Engineer: The target is a bacterial rhodanese-like domain-containing protein: MKDTTVKNIETVSTEELVIRLQQNPELQLWNVLTSEYYSNENIKGSRHVPLDQIGRELADKNLPRNTEIIVYCAGPECPQSGTAAQKLQALGYTNVKAYEGGLEEWEAAGHSIEKEKQQSAACH

The starting design is a 77-residue minibinder: QNKLSSKELRESYIKRMKKIMKKLSPSKRLLMGSFLDEYFDLMSDEDFEKAFDKMLELGEKNPEEMFEYFLYVIKNL

This is the structural model for those sequences.
Amino acid sequence: MKDTTVKNIETVSTEELVIRLQQNPELQLWNVLTSEYYSNENIKGSRHVPLDQIGRELADKNLPRNTEIIVYCAGPECPQSGTAAQKLQALGYTNVKAYEGGLEEWEAAGHSIEKEKQQSAACH
Amino acid sequence: QNKLSSKELRESYIKRMKKIMKKLSPSKRLLMGSFLDEYFDLMSDEDFEKAFDKMLELGEKNPEEMFEYFLYVIKNL
Repeated sequence: MKDTTVKNIETVSTEELVIRLQQNPELQLWNVLTSEYYSNENIKGSRHVPLDQIGRELADKNLPRNTEIIVYCAGPECPQSGTAAQKLQALGYTNVKAYEGGLEEWEAAGHSIEKEKQQSAACH
Repeated sequence: QNKLSSKELRESYIKRMKKIMKKLSPSKRLLMGSFLDEYFDLMSDEDFEKAFDKMLELGEKNPEEMFEYFLYVIKNL
């Protein structure tokens, strides 16, 4: 595939992500899996911000354009993190990287994965 | 003359665009789709119609040119 119209995204390794999580408490680490693919699992310290809701998240939080944002999804074969990074770059965010290893590599490296139960919707 | 509501007109444009998008790579389709789901509701009707008329005109001849123009539109919102 030829990607001549979209800038290359910057990536981070698992080791780099560990460092960034420790050093920047303002880091925005997002699981960008859309609801169809989301398994209720997140890297500890991250939030679920689906690819198709990124615009809403940016508007709601009024995030500065230089905010450090790292996006990830299920693993190296998941296209959604690269797409999310490209989306953020197109929206003018200048400090965006993708963690392409995703949940798969993070867990394989022995790091914490949080499992979120569904919202408490015991009624109905 | 029957006039489509703004919403119906926009849905018609987007439907036509999505047919052309099928000729693009999966990654380009995913990127465009994610913006279509979020950003174009905020454009004025005039800006929307102008942009989408151009995108469809380009896309009928060369879907890659439609993709390039789409990114230009997004970067200038």

What does the site look like?

Analyst: The target offers nonpolar surface at Leu51, Ala59, Pro79, Ala90 and Leu91, polar groups at Gln80, Thr83 and Gln86, and charges at Asp52, Arg56 and Lys87. Every structure and binding effect discussed here is computed, not measured. The starting binder, our first baseline, has no reliable placement on the target.

Engineer: The first step is Leu30→Ile + Ser34→Lys, in the binder's second helix. What happens?

Analyst: Predicted binding is weaker. The changes add a branch near the backbone and a positive charge, but neither design docks convincingly, so contacts cannot explain the result. The baseline stays.

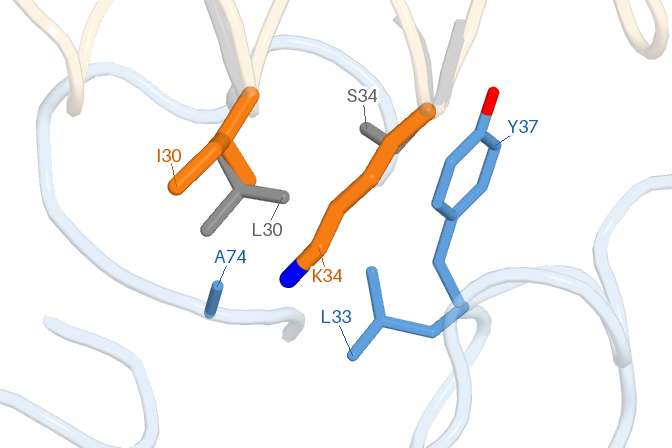
Leu30→Ile + Ser34→Lys, with the old binder overlaid on the new pose, shows old side chains in gray, new ones in orange and target Leu33, Tyr37 and Ala74 in blue. Here and below, any dashes link polar atoms that lie close in one sampled model; some don't hold up in repeat predictions, and the text doesn't count them.

Engineer: What about Leu30→Met + Tyr39→Phe, in the same helix?

Analyst: That is a predicted gain, and both changes enter the baseline. The binder now has a defined pose, with Met30 against target Pro79 and Thr83, while Phe39 makes no consistent target contact. Flexible methionine may fit this surface better than leucine, though the step does not separate the two changes.

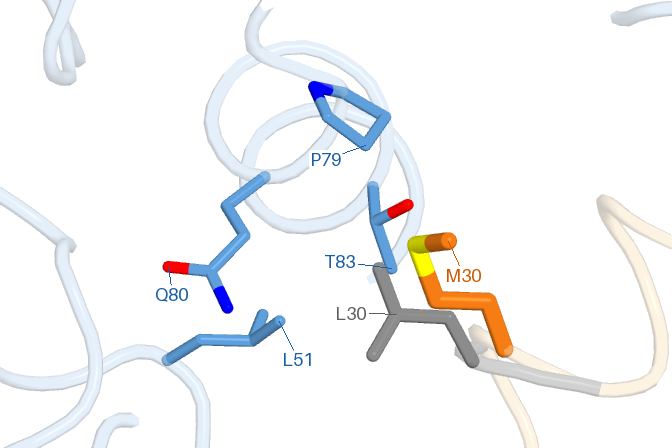
Leu30→Met is shown near target Leu51, Pro79, Gln80 and Thr83.

Engineer: And Met30→Ser + Glu38→Lys, also in helix 2?

Analyst: Predicted binding is much weaker, and the pose becomes uncertain. In the baseline, binder Glu38 hydrogen-bonds to the backbone of target Ile54, Gly55 and Arg56 and forms a salt bridge with Lys87. Lysine would bring positive charge to that basic patch, while serine would cover less of target Pro79 and Thr83 than methionine. Either could contribute.

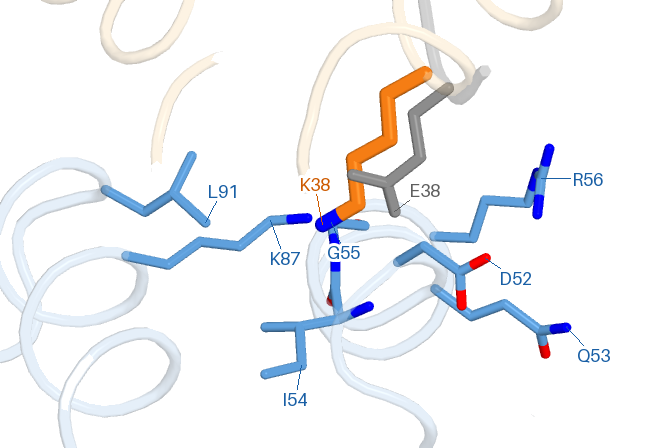
Glu38→Lys is overlaid on the earlier pose beside target Ile54, Gly55, Arg56 and Lys87.

Engineer: How does Phe35→Gln + Lys75→Val fare, in helices 2 and 4?

Analyst: It brings a large predicted loss, with no dependable docking. Binder Phe35 rests on target Lys87 and Leu91, whereas binder Lys75 only grazes Ala90. Trading an aromatic ring for a polar amide seems the likelier cause, but the changes come together.

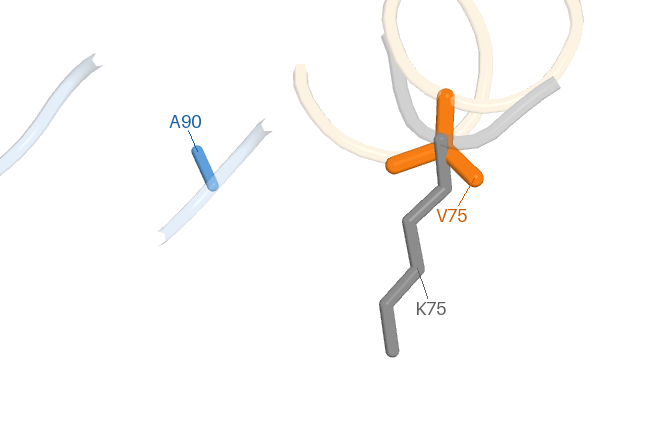
Lys75→Val is overlaid on the earlier pose near target Ala90.

Engineer: What does Ile74→Ala do in helix 4?

Analyst: It is predicted to stabilize the complex and is carried forward. Binder Ile74 lies against target Ala90 and Leu91, while alanine just brushes Leu91. Reduced contact does not itself explain a gain; perhaps the smaller side chain lets neighboring residues settle more comfortably.

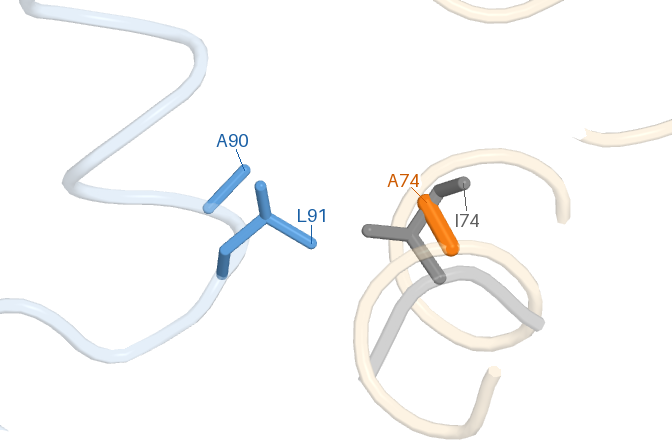
Ile74→Ala is shown with target Ala90 and Leu91.

Engineer: Next is Ser27→Tyr, early in helix 2.

Analyst: The predicted loss is large. Binder Ser27 only skims target Gln86, and with tyrosine no clear binding arrangement emerges. There may be too little room for a bulky ring at this edge of the interface.

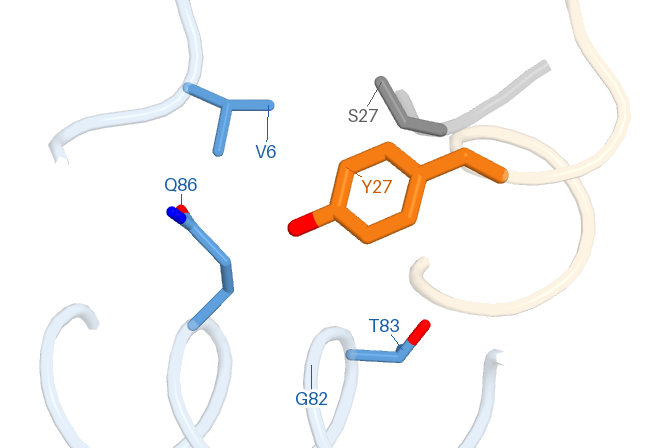
Ser27→Tyr appears with target Val6, Gly82, Thr83 and Gln86.

Engineer: What follows from Glu38→Asp?

Analyst: Predicted binding is stronger, so Asp38 joins the baseline. It loses the hydrogen bond to target Ile54 but keeps those to the Gly55 and Arg56 backbone, and forms salt bridges with Arg56 as well as Lys87. Binder Asp41 and Leu42 also come to rest on Arg56. The shorter acid may draw the helix closer while preserving the charge.

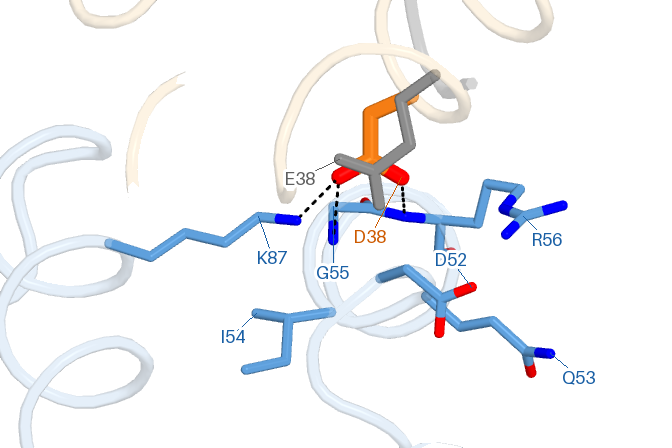
Glu38→Asp is shown among target Ile54, Gly55, Arg56 and Lys87.

Engineer: And Ser34→Gln + Asp38→Ser, a helical turn apart?

Analyst: The pair is predicted to destabilize the complex greatly, leaving its geometry unresolved. Binder Ser34 sits against target Leu51, and its backbone hydrogen-bonds to Lys87. Glutamine may crowd that spot, while serine at 38 cannot supply aspartate's salt bridges. This step cannot apportion the loss.

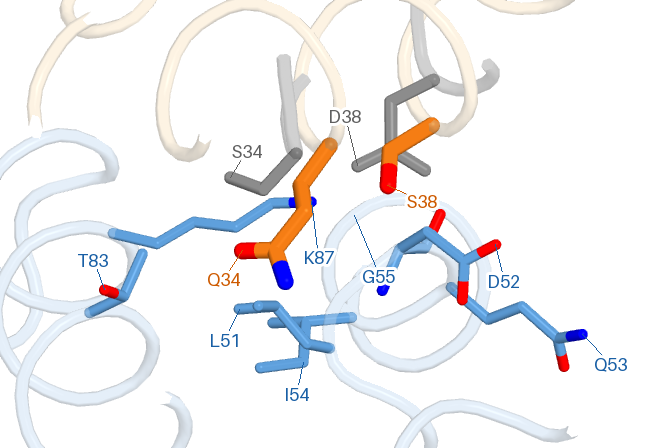
Ser34→Gln + Asp38→Ser is overlaid on the earlier pose near target Leu51, Gly55 and Lys87.

Engineer: What about Asp41→Tyr + Lys75→Ala, in helices 2 and 4?

Analyst: Together they give a predicted gain and become the baseline. Binder Tyr41 gives up aspartate's salt bridge to target Arg56 but still lies against it, and binder Ala75 touches Ala90 as lightly as lysine does. An aromatic face can suit arginine's flat charged group, although neither change can be credited alone.

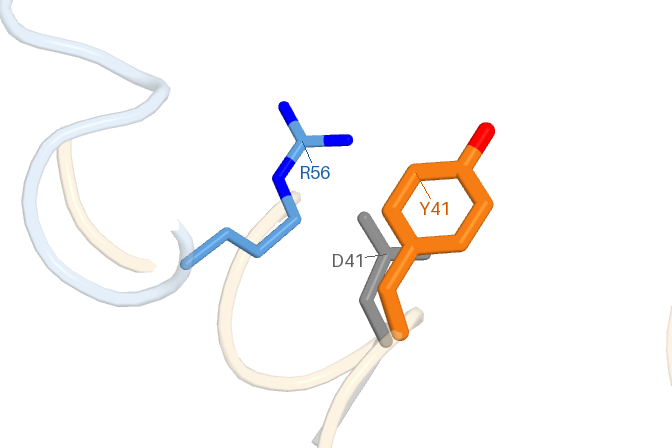
Asp41→Tyr is shown beside target Arg56.

Engineer: How does Asp38→Trp turn out?

Analyst: Predicted binding is far weaker, and the binder has no settled position. Tryptophan cannot reproduce the carboxylate's hydrogen bonds to the target backbone or its salt bridges with Arg56 and Lys87. Its bulk probably fits poorly too.

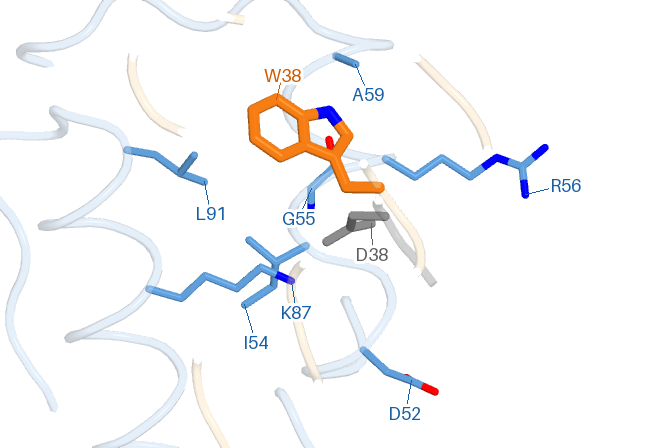
Asp38→Trp appears with target Gly55, Arg56, Ala59 and Lys87.

Engineer: And Phe35→Leu?

Analyst: That causes a large predicted loss. Binder Phe35 covers target Lys87 and Leu91, whereas the leucine variant cannot be placed reliably. Since this change stands alone, it suggests that being nonpolar is not enough here: the ring's reach or flat shape probably matters.

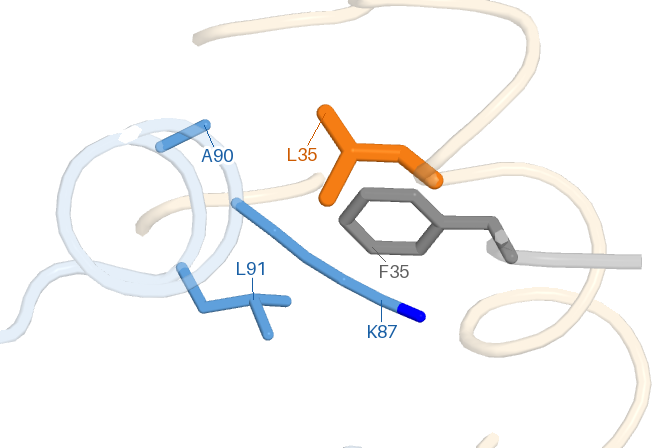
Phe35→Leu is shown near target Lys87, Ala90 and Leu91.

Engineer: Next come two neighbors, Ser34→Tyr + Phe35→Gln.

Analyst: They are predicted to destabilize the complex severely, and no trustworthy pose remains. Tyrosine may be too large where binder Ser34 meets target Leu51, and glutamine removes the ring lying on Lys87 and Leu91. Their separate effects are unknown.

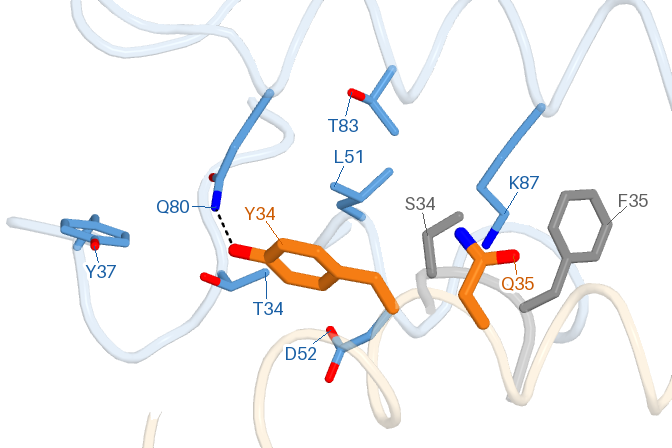
Ser34→Tyr + Phe35→Gln appears with target Leu51, Asp52, Thr83 and Lys87.

Engineer: What does Leu9→Met do in helix 1?

Analyst: Predicted binding is essentially unchanged. Neither side chain makes lasting contact with the target, which fits a neutral exchange between similar nonpolar residues. The baseline keeps Leu9.

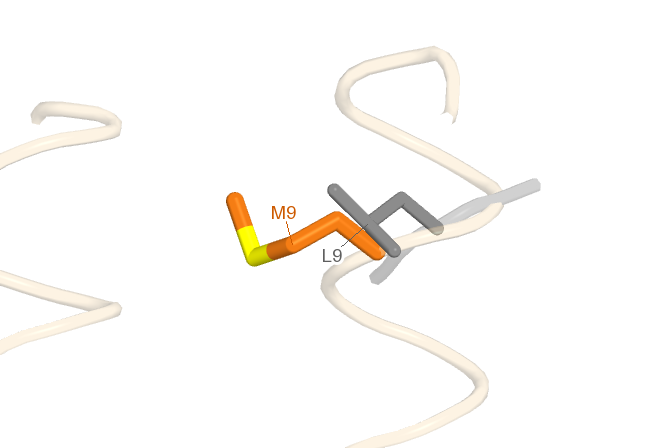
Leu9→Met is shown with no target residue close enough to draw.

Engineer: And Leu31→Gln + Phe35→Gln, back in helix 2?

Analyst: Predicted binding is much weaker, with the docking uncertain. In the baseline, binder Leu31 nestles against target Thr83, Gln86 and Lys87, next to Phe35 on Lys87 and Leu91. Making both polar probably disrupts a shared hydrophobic patch, though Leu31's own contribution is not isolated.

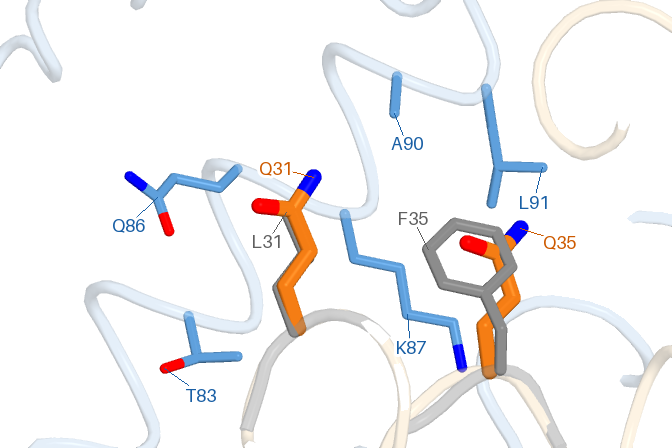
Leu31→Gln + Phe35→Gln is overlaid on the earlier pose by target Thr83, Gln86, Lys87 and Leu91.

Engineer: What happens with Asp38→Ser by itself?

Analyst: There is a large predicted loss. Serine hydrogen-bonds to target Lys87, but aspartate's salt bridges and backbone hydrogen bonds disappear. The pose shifts: binder Asp37 now bonds to the target's Gly55 backbone, while binder Leu31 leaves Gln86 and Lys87. The site seems to recruit a neighboring acid at the expense of packing elsewhere.

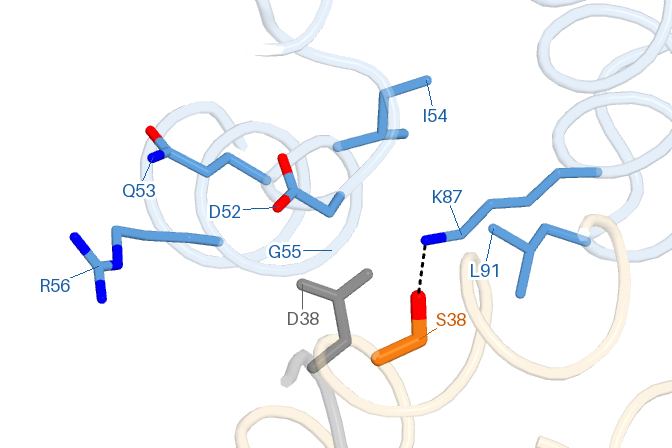
Asp38→Ser is shown among target Asp52, Gly55, Arg56 and Lys87.

Engineer: How about Glu68→Asn, in helix 4?

Analyst: It leaves predicted binding about level, so the baseline stands. Binder Glu68 has no persistent target partner, and asparagine only brushes target Met1, Asp3 and Thr4. Such glancing contact with a chain end apparently adds little.

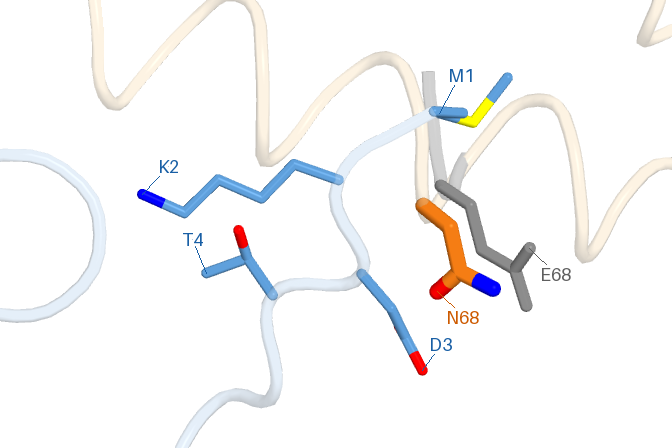
Glu68→Asn appears near target Met1, Lys2, Asp3 and Thr4.

Engineer: And Asn62→Ile + Leu77→Tyr, both outside the helices?

Analyst: Predicted binding is far weaker. Binder position 62 has no regular target contact either way, but terminal Leu77 leans on target Leu91, and tyrosine loses that contact. This may explain the loss, although an effect of Ile62 on the binder's fold cannot be excluded.

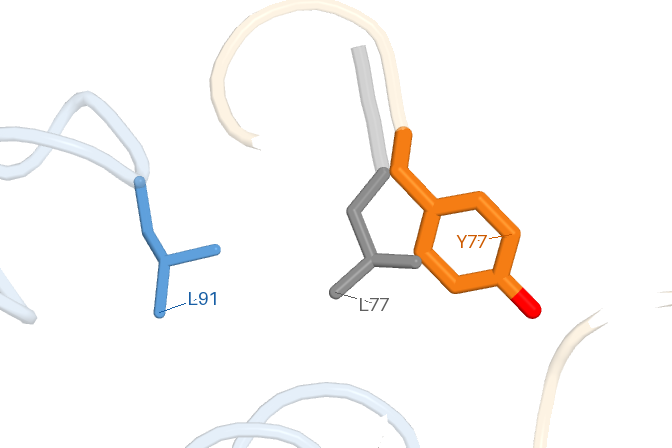
Leu77→Tyr is shown with target Leu91.

Engineer: What comes of Met30→Tyr + Phe35→Pro, in helix 2?

Analyst: The result is a large predicted loss, without a credible pose. Tyrosine replaces binder Met30's flexible fit against target Pro79, Gln80 and Thr83 with a rigid ring. Proline removes the aromatic contact with Lys87 and Leu91 and may kink the helix. Both could matter.

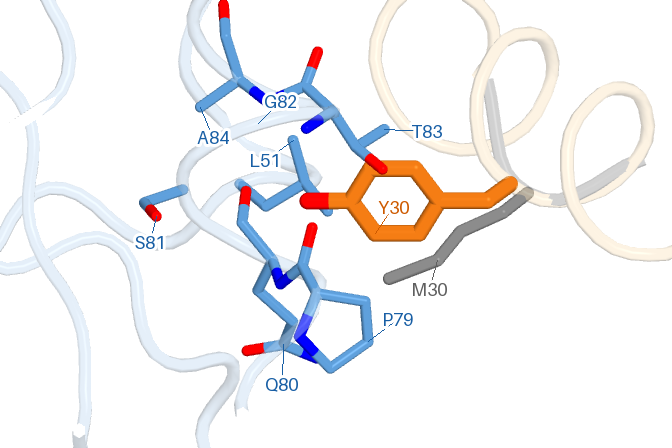
Met30→Tyr is overlaid on the earlier pose near target Leu51, Pro79, Gln80 and Thr83.

Engineer: Which design is best overall?

Analyst: The one carrying Leu30→Met + Glu38→Asp + Tyr39→Phe + Asp41→Tyr + Ile74→Ala + Lys75→Ala. Its predicted binding is far stronger than the starting design's, and its interface is modelled with confidence. Its sequence is: QNKLSSKELRESYIKRMKKIMKKLSPSKRMLMGSFLDDFFYLMSDEDFEKAFDKMLELGEKNPEEMFEYFLYVAANL

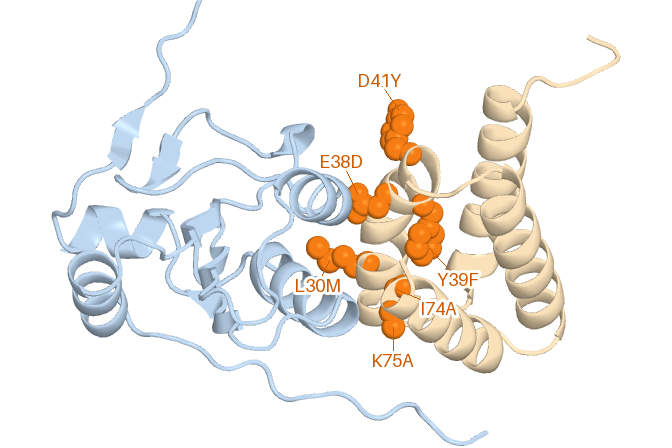
The final complex shows the target in pale blue and the binder in pale orange, with side chains that differ from the start as orange spheres.

Engineer: So what does this target want from a binder?

Analyst: The predictions favor an interface carried by binder helix 2, with the clearest evidence at positions 38 and 35. At 38 they favor a short acid that reaches the target's Gly55 and Arg56 backbone and pairs with Arg56 and Lys87. At 35 they favor phenylalanine over leucine against target Lys87 and Leu91. At 74, in helix 4, small alanine is preferred to isoleucine.

Paired changes and contacts more tentatively support flexible Met30 by target Pro79, nonpolar Leu31 by Thr83, small Ser34 by Leu51, aromatic Tyr41 and nonpolar Leu42 by Arg56, and Leu77 by Leu91. The predictions argue against removing the binder's negative charge at 38, giving up the ring at 35, putting a bulky ring at 27, or making the hydrophobic face of helix 2 polar.